# Design review: a minibinder for a Methanohalophilus DUF2240 family protein

The target is a DUF2240 family protein from Methanohalophilus, possibly a single domain of it.

Target sequence: MDELKCVVAGPFKRNEGGSMLPQDFEFSLSFDLKWMTPEQASKILDIALNSHLLYVEDEQLHPAFDPSTVDIPRGFIPSKDILHQITLVDQILEYIASCSNMDLKQVVSLVNNRHENLSGMVDVEVAALIIGRELGCDLDKFYERVLQNVSSNG

Starting minibinder sequence: SESREELLEQFVEVASQLMRSLDMPDEDVEKFFERVEEELEKLGVSPEEFRKGFREIYERLKESNGPGDPSDLLYVLIILSLTKNLKKRLEAL

All structures and effects described here were predicted computationally and assessed at the binding interface, and none was measured.

## 1. L73Y/L86I

Both changes fell in helix 4 of the binder, where L73 rested against target Y143 and L86 only grazed target M121. The mutant was predicted to be damaging relative to the starting design, which remained the incumbent.

Y73 still met target Y143, I86 still grazed M121, and binder P70 gained a contact with target D140. These contacts do not explain the setback. The larger ring may have fitted less well, or the β-branched isoleucine may have suited the helix less, but neither change was tested alone.

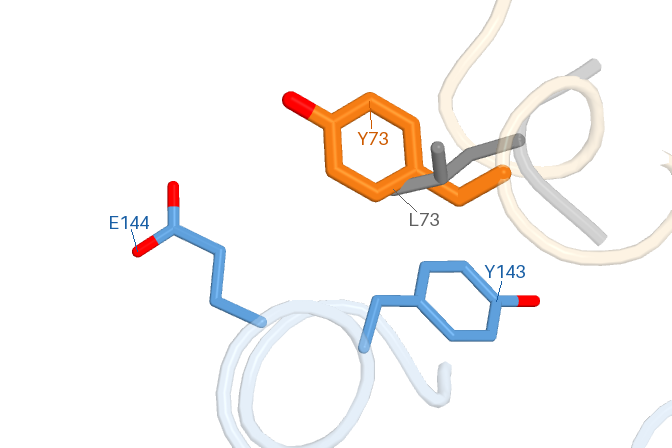
Binder change L73Y near target Y143 and E144, with the old side chain in gray, the new one in orange and target residues in blue. These views use one predicted model apiece and draw its polar contacts as dashes; a bond that most other predictions lack is treated as absent in the text.

## 2. L77W

Binder L77, in helix 4, sat against a hydrophobic patch formed by target Y143, V146 and L147. Tryptophan in its place was predicted to destabilize the complex severely, and it was not kept.

The mutant could not be placed reliably on the target, so its contacts are unknown. A likely reading is that leucine already filled the available space, and the rigid indole could not fit without pushing the helix away.

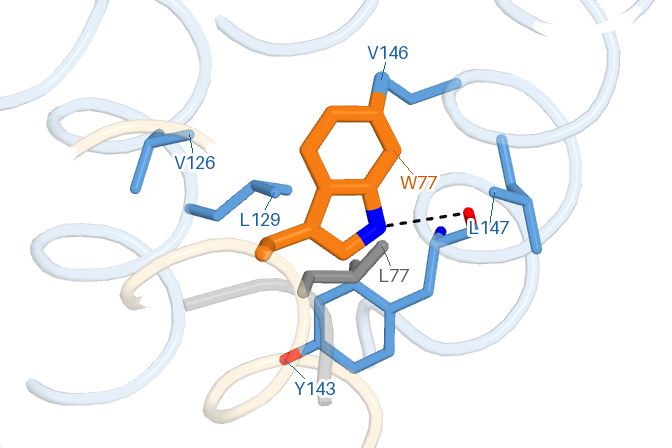
Binder change L77W with target V126, L129, Y143, V146 and L147.

## 3. L82M

Further along helix 4, binder L82 lay against M121 and V122 in a target loop. The change to methionine was predicted to be advantageous, and this mutant became the incumbent.

M82 kept both partners, while its binder neighbor S81 gained a contact with target V150. Methionine is hydrophobic like leucine but unbranched and more flexible, so it may have molded itself to the loop and let the helix settle more closely.

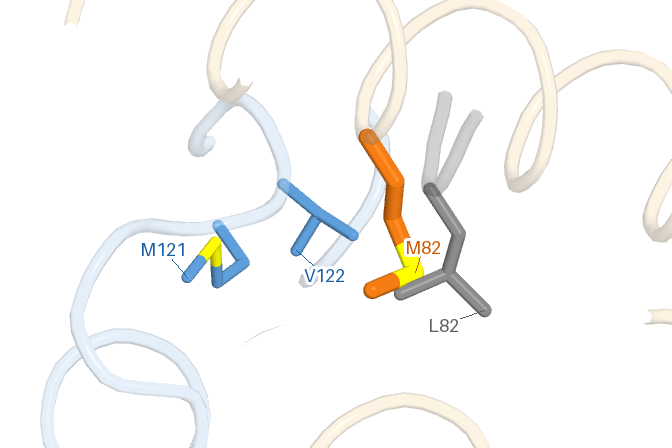
Binder change L82M beside target M121 and V122.

## 4. L7Y

Binder L7, in helix 1, made only glancing contact with target M121. A large loss of stability was predicted for the complex with tyrosine here, so the L82M incumbent stood.

Y7 found no lasting partner on the target. Binder L80 gained a contact with target V150, but helix 1 loosened: Q10 lost the hydrogen bond it made to target S119 in the incumbent, F11 left target M121, and V14 left target L118. The bulkier ring probably shifted the helix, which suggests that a marginal residue can matter by positioning its neighbors.

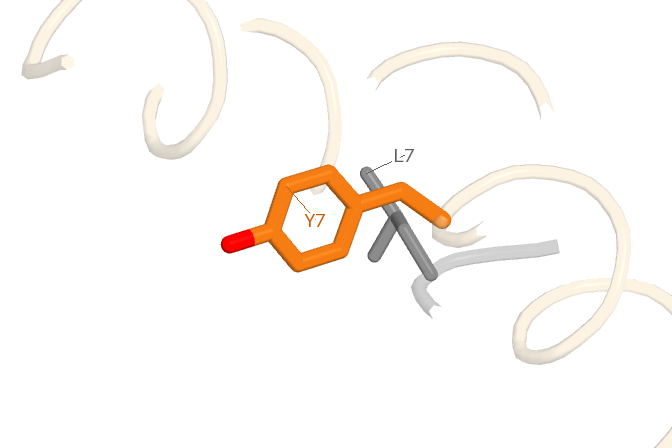
Binder change L7Y, with the old binder superimposed on the new pose and no target residue close enough to draw.

## 5. L18Q

Also in helix 1, binder L18 made a leucine-to-leucine contact with target L118. Glutamine was predicted to be highly damaging and was dropped.

Q18 did not engage the target consistently, and binder Q10 lost touch with target M121, although binder L80 reached target V150. A polar amide gains little from a leucine surface and is costly to strip of water, so the change probably removed a hydrophobic anchor for helix 1.

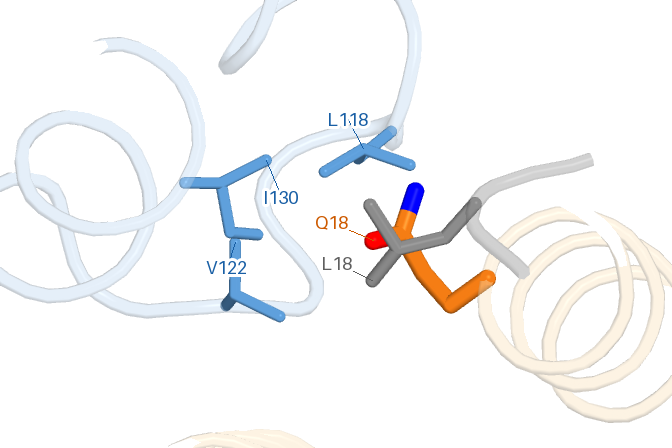
Binder change L18Q with target L118, V122 and I130.

## 6. S71E/M82P

Binder S71, in the loop before helix 4, had no regular partner on the target, whereas M82 covered target M121 and V122. Together the changes were predicted to destabilize the complex greatly, and the incumbent was retained.

No trustworthy binding arrangement emerged. Proline is the natural suspect, since it lacks the backbone NH needed for helical hydrogen bonding and could kink the main binding helix. A contribution from S71E cannot be excluded.

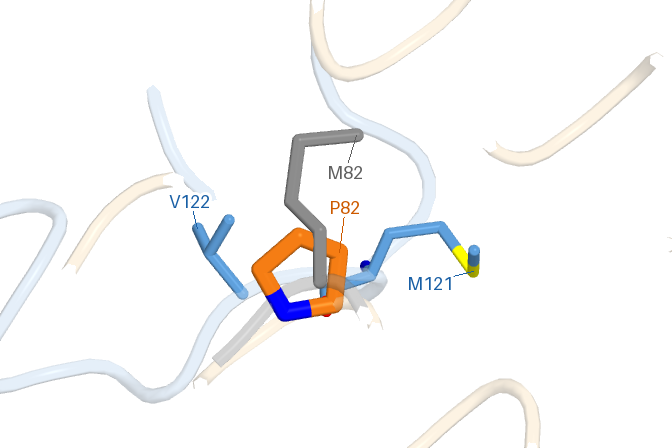
Binder change M82P beside target M121 and V122.

## 7. Q10M

In helix 1 of the incumbent, Q10 hydrogen-bonded to target S119 and lay against both S119 and M121. Methionine was predicted to be tolerated, with essentially no change in the complex, so the incumbent kept its glutamine.

M10 touched the same target residues without the hydrogen bond. Either that bond contributed little, or nonpolar contact made up for it. A long, flexible side chain seemed sufficient here.

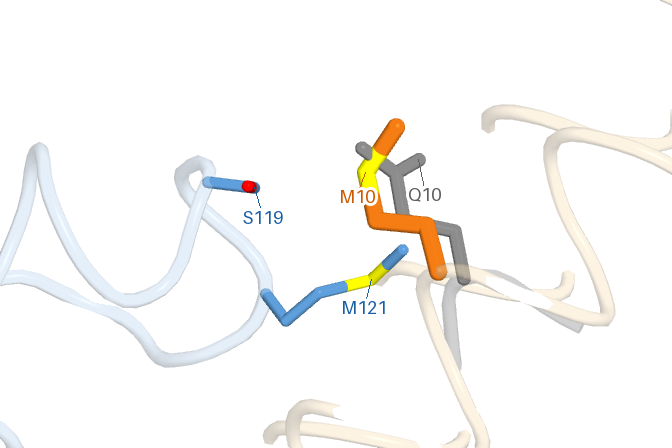
Binder change Q10M next to target S119 and M121.

## 8. V14S/K88S

Binder V14, in helix 1, contacted target L118 and M121, while K88, in helix 4, had no persistent contact with the target. The double mutant was predicted to destabilize the complex and was set aside.

S14 merely brushed target L118, and S88 remained unengaged. Binder Q10 lost its hydrogen bond to target S119 and its contact with M121, while binder K84 gained a contact with target G154. A small polar serine probably could not fill the hydrophobic space that valine had occupied, though the effect of K88S was not separated.

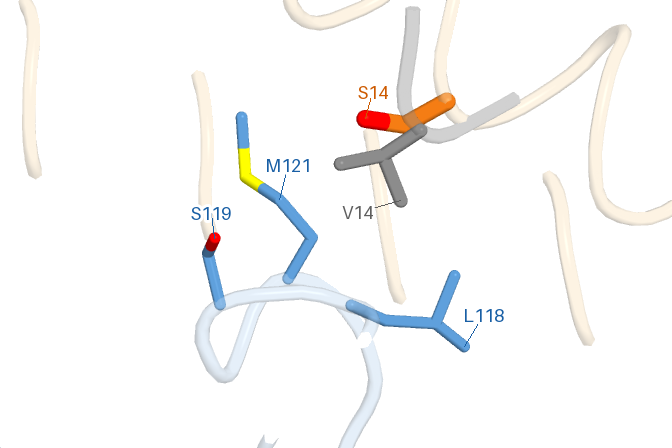
Binder change V14S with target L118, S119 and M121.

## 9. F11V/S81Q

Binder F11, in helix 1, leaned on target M121. S81, in helix 4, fitted against target V122 and V150 and hydrogen-bonded to the backbone of D123. Changing both was predicted to be severely damaging, and neither change was carried forward.

The mutant's position on the target was too uncertain to read contacts from. Valine would offer M121 much less surface than an aromatic ring, and glutamine could crowd a site that held a small serine. Either or both could have been responsible.

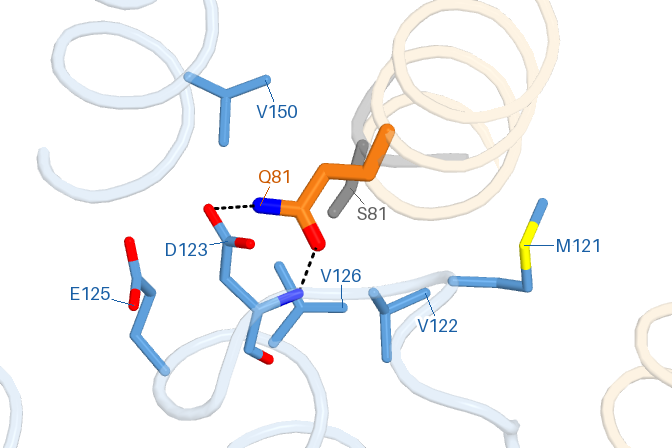
Binder change S81Q among target M121, V122, D123, E125, V126 and V150.

## 10. Q17K/K84A

Binder Q17, in helix 1, held no stable contact with the target. K84, in helix 4, formed a salt bridge with target D123 and touched N153. This pair of changes was predicted to be damaging, leaving the incumbent in place.

K17 found no partner, A84 only just reached target V150, and binder Q10 lost its hydrogen bond to target S119. Removing the positive charge opposite D123 is the most plausible cause, although K84A was not examined alone.

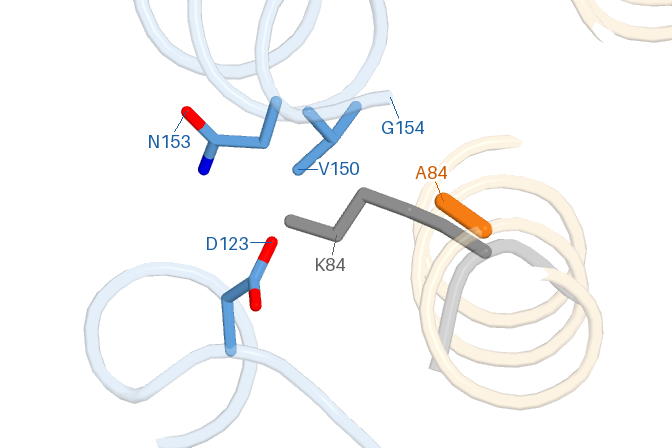
Binder change K84A with target D123, V150, N153 and G154.

## 11. S21Y/Y58S

Neither binder S21, in helix 1, nor Y58, in helix 3, engaged the target consistently. The mutant was predicted to destabilize the complex and was discarded.

Y21 skimmed target E134, S58 stayed out of the interface, and binder L74 gained a contact with target I130. These contacts give no clear cause. Losing the large ring at position 58 may have weakened the binder's own fold, but the tyrosine at 21 could also have been at fault.

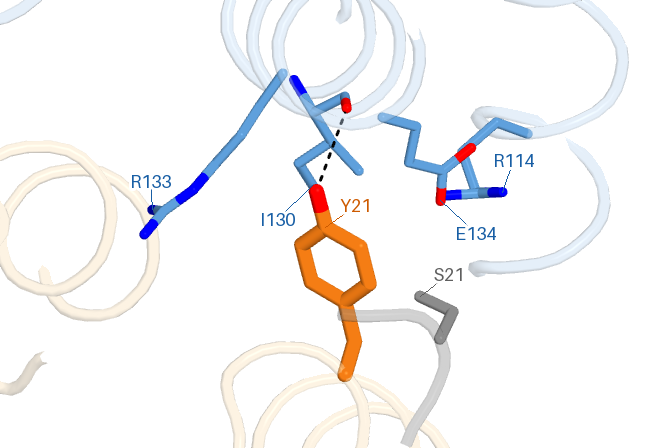
Binder change S21Y with target R114, I130, R133 and E134.

## 12. M82Q

This change returned to binder M82 in helix 4, which lay over target M121 and V122. With glutamine there, the complex was predicted to be far less stable, so methionine stayed.

Q82 still touched both residues. Binder S71 gained a hydrogen bond to target R133 and binder L80 met target V150, but helix 1 slipped: Q10 lost its hydrogen bond to target S119, F11 left target M121, and V14 left target L118. Glutamine resembles methionine in length and flexibility, so polarity was the likely problem. With leucine workable and methionine preferred, the site appeared to need a hydrophobic side chain first, with flexibility as a refinement.

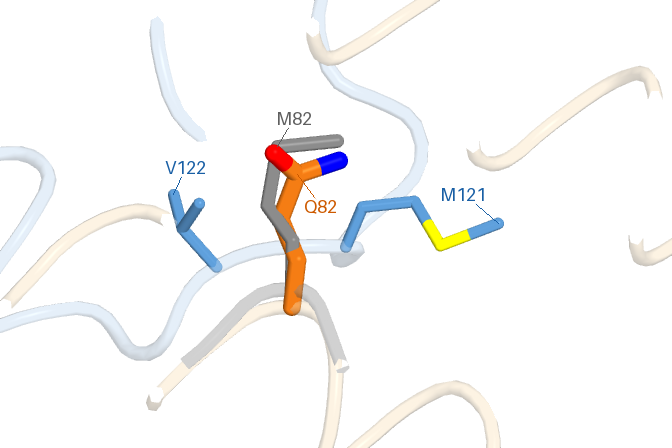
Binder change M82Q beside target M121 and V122.

## 13. E63D/S64I

Binder E63 and S64 lay in the loop between helices 3 and 4, and neither had a regular target partner. The double change was predicted to stabilize the complex, and the mutant, which also carried L82M, became the new incumbent.

D63 and I64 likewise stayed clear of the target, and binder R89 lost its contact with target M121, so the contacts do not account for the gain. The altered loop may have held helix 4 in a more favorable position. Which change mattered is unknown.

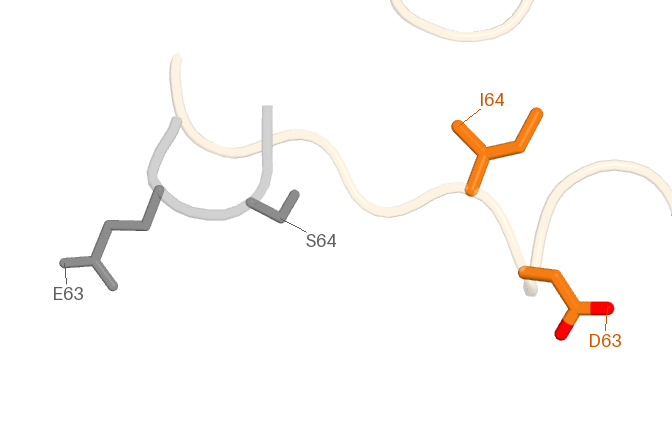
Binder changes E63D/S64I, with the old binder superimposed on the new pose and no target residue close enough to draw.

## 14. E2R/N85T

Binder E2, at the N-terminus, did not engage the target. N85, in helix 4, lay against target M121 and hydrogen-bonded to both its backbone and target D123. The prediction for this mutant was strongly damaging, and it was not adopted.

R2 remained unengaged. T85 preserved the contact and backbone hydrogen bond with target M121 but lost the bond to D123, and binder S81 lost a contact it had with target V126 in the incumbent. Asparagine's longer amide probably bridged the target loop in a way that threonine's hydroxyl could not, although the charge reversal at position 2 may have contributed.

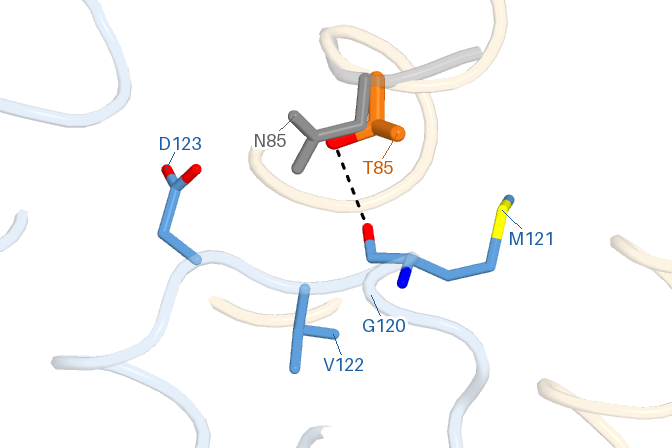
Binder change N85T with target G120, M121, V122 and D123.

## 15. K87S

Binder K87, in helix 4, barely reached G154, the last residue of the target sequence. Serine was predicted to destabilize the complex substantially, and the incumbent kept its lysine.

S87 had no lasting target contact, while binder R89 regained its contact with target M121. Such small differences do not explain so large an effect. Serine's lower helix propensity may have weakened helix 4, or lysine's charge may have helped near the target's C-terminus.

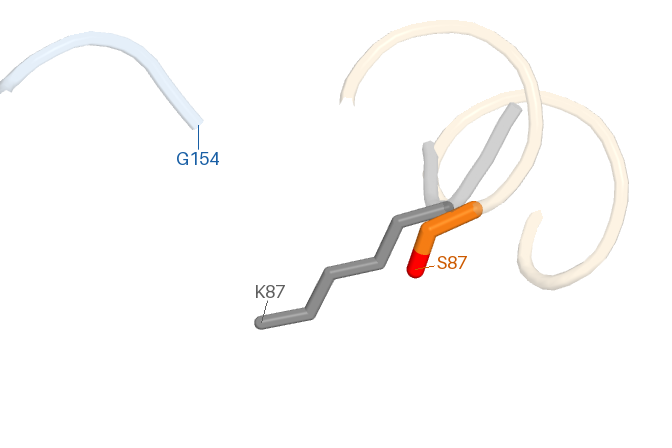
Binder change K87S near target G154.

## 16. D72R

Binder D72, in the loop just before helix 4, formed a salt bridge with target R133. Reversing its charge was predicted to be damaging, and the incumbent was unchanged.

R72 settled on no target residue. The change removed the salt bridge and placed a positive charge near target R133, so lost attraction and possible repulsion are the likely reasons.

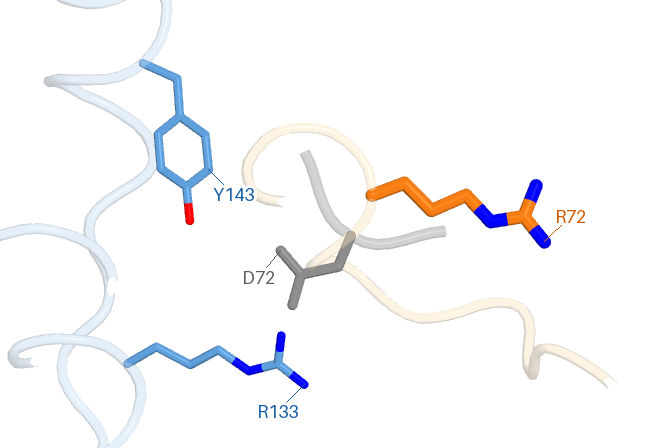
Binder change D72R with target R133 and Y143.

## The best design

The best design was mutant 13, which differed from the start by E63D/S64I/L82M. It was predicted to form a much more stable complex than the starting design, and its interface was modelled with confidence.

Final sequence: SESREELLEQFVEVASQLMRSLDMPDEDVEKFFERVEEELEKLGVSPEEFRKGFREIYERLKDINGPGDPSDLLYVLIILSMTKNLKKRLEAL

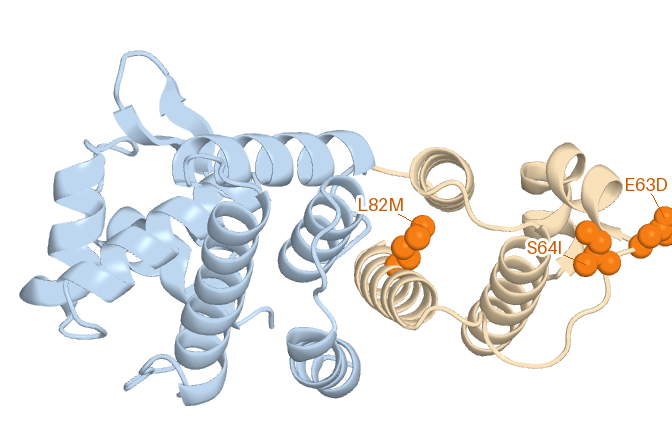
The whole final complex, with the target in pale blue, the binder in pale orange and side chains that differ from the start as orange spheres.

## What this target wants from a binder

The predictions favored hydrophobic cover over target L118, M121 and V122, supplied by binder F11, V14, L18 and M82. Methionine was the best residue tried at 82, and glutamine was strongly disfavored at both 18 and 82. Position 10 accepted glutamine or methionine.

Binder L73, L74, L77 and I78 carried the other hydrophobic area, formed by target L129, I130, Y143, V146 and L147. Leucine was much preferred to tryptophan at 77, and the others were never changed alone.

The favored polar pattern was an acidic residue at binder 72 opposite target R133, with a small S81, a basic K84 and the amide of N85 gathered around target D123. Support for those three comes from double mutants and is less certain. Binder R89 also hydrogen-bonded to the backbone of target S119, but was not varied.

The predictions argued against bulky aromatics at binder 7 and 77, a positive charge at 72 and, probably, proline in helix 4. They also favored keeping L7, K87 and the D63/I64 pair, so residues with little or no target contact should not be assumed free to change.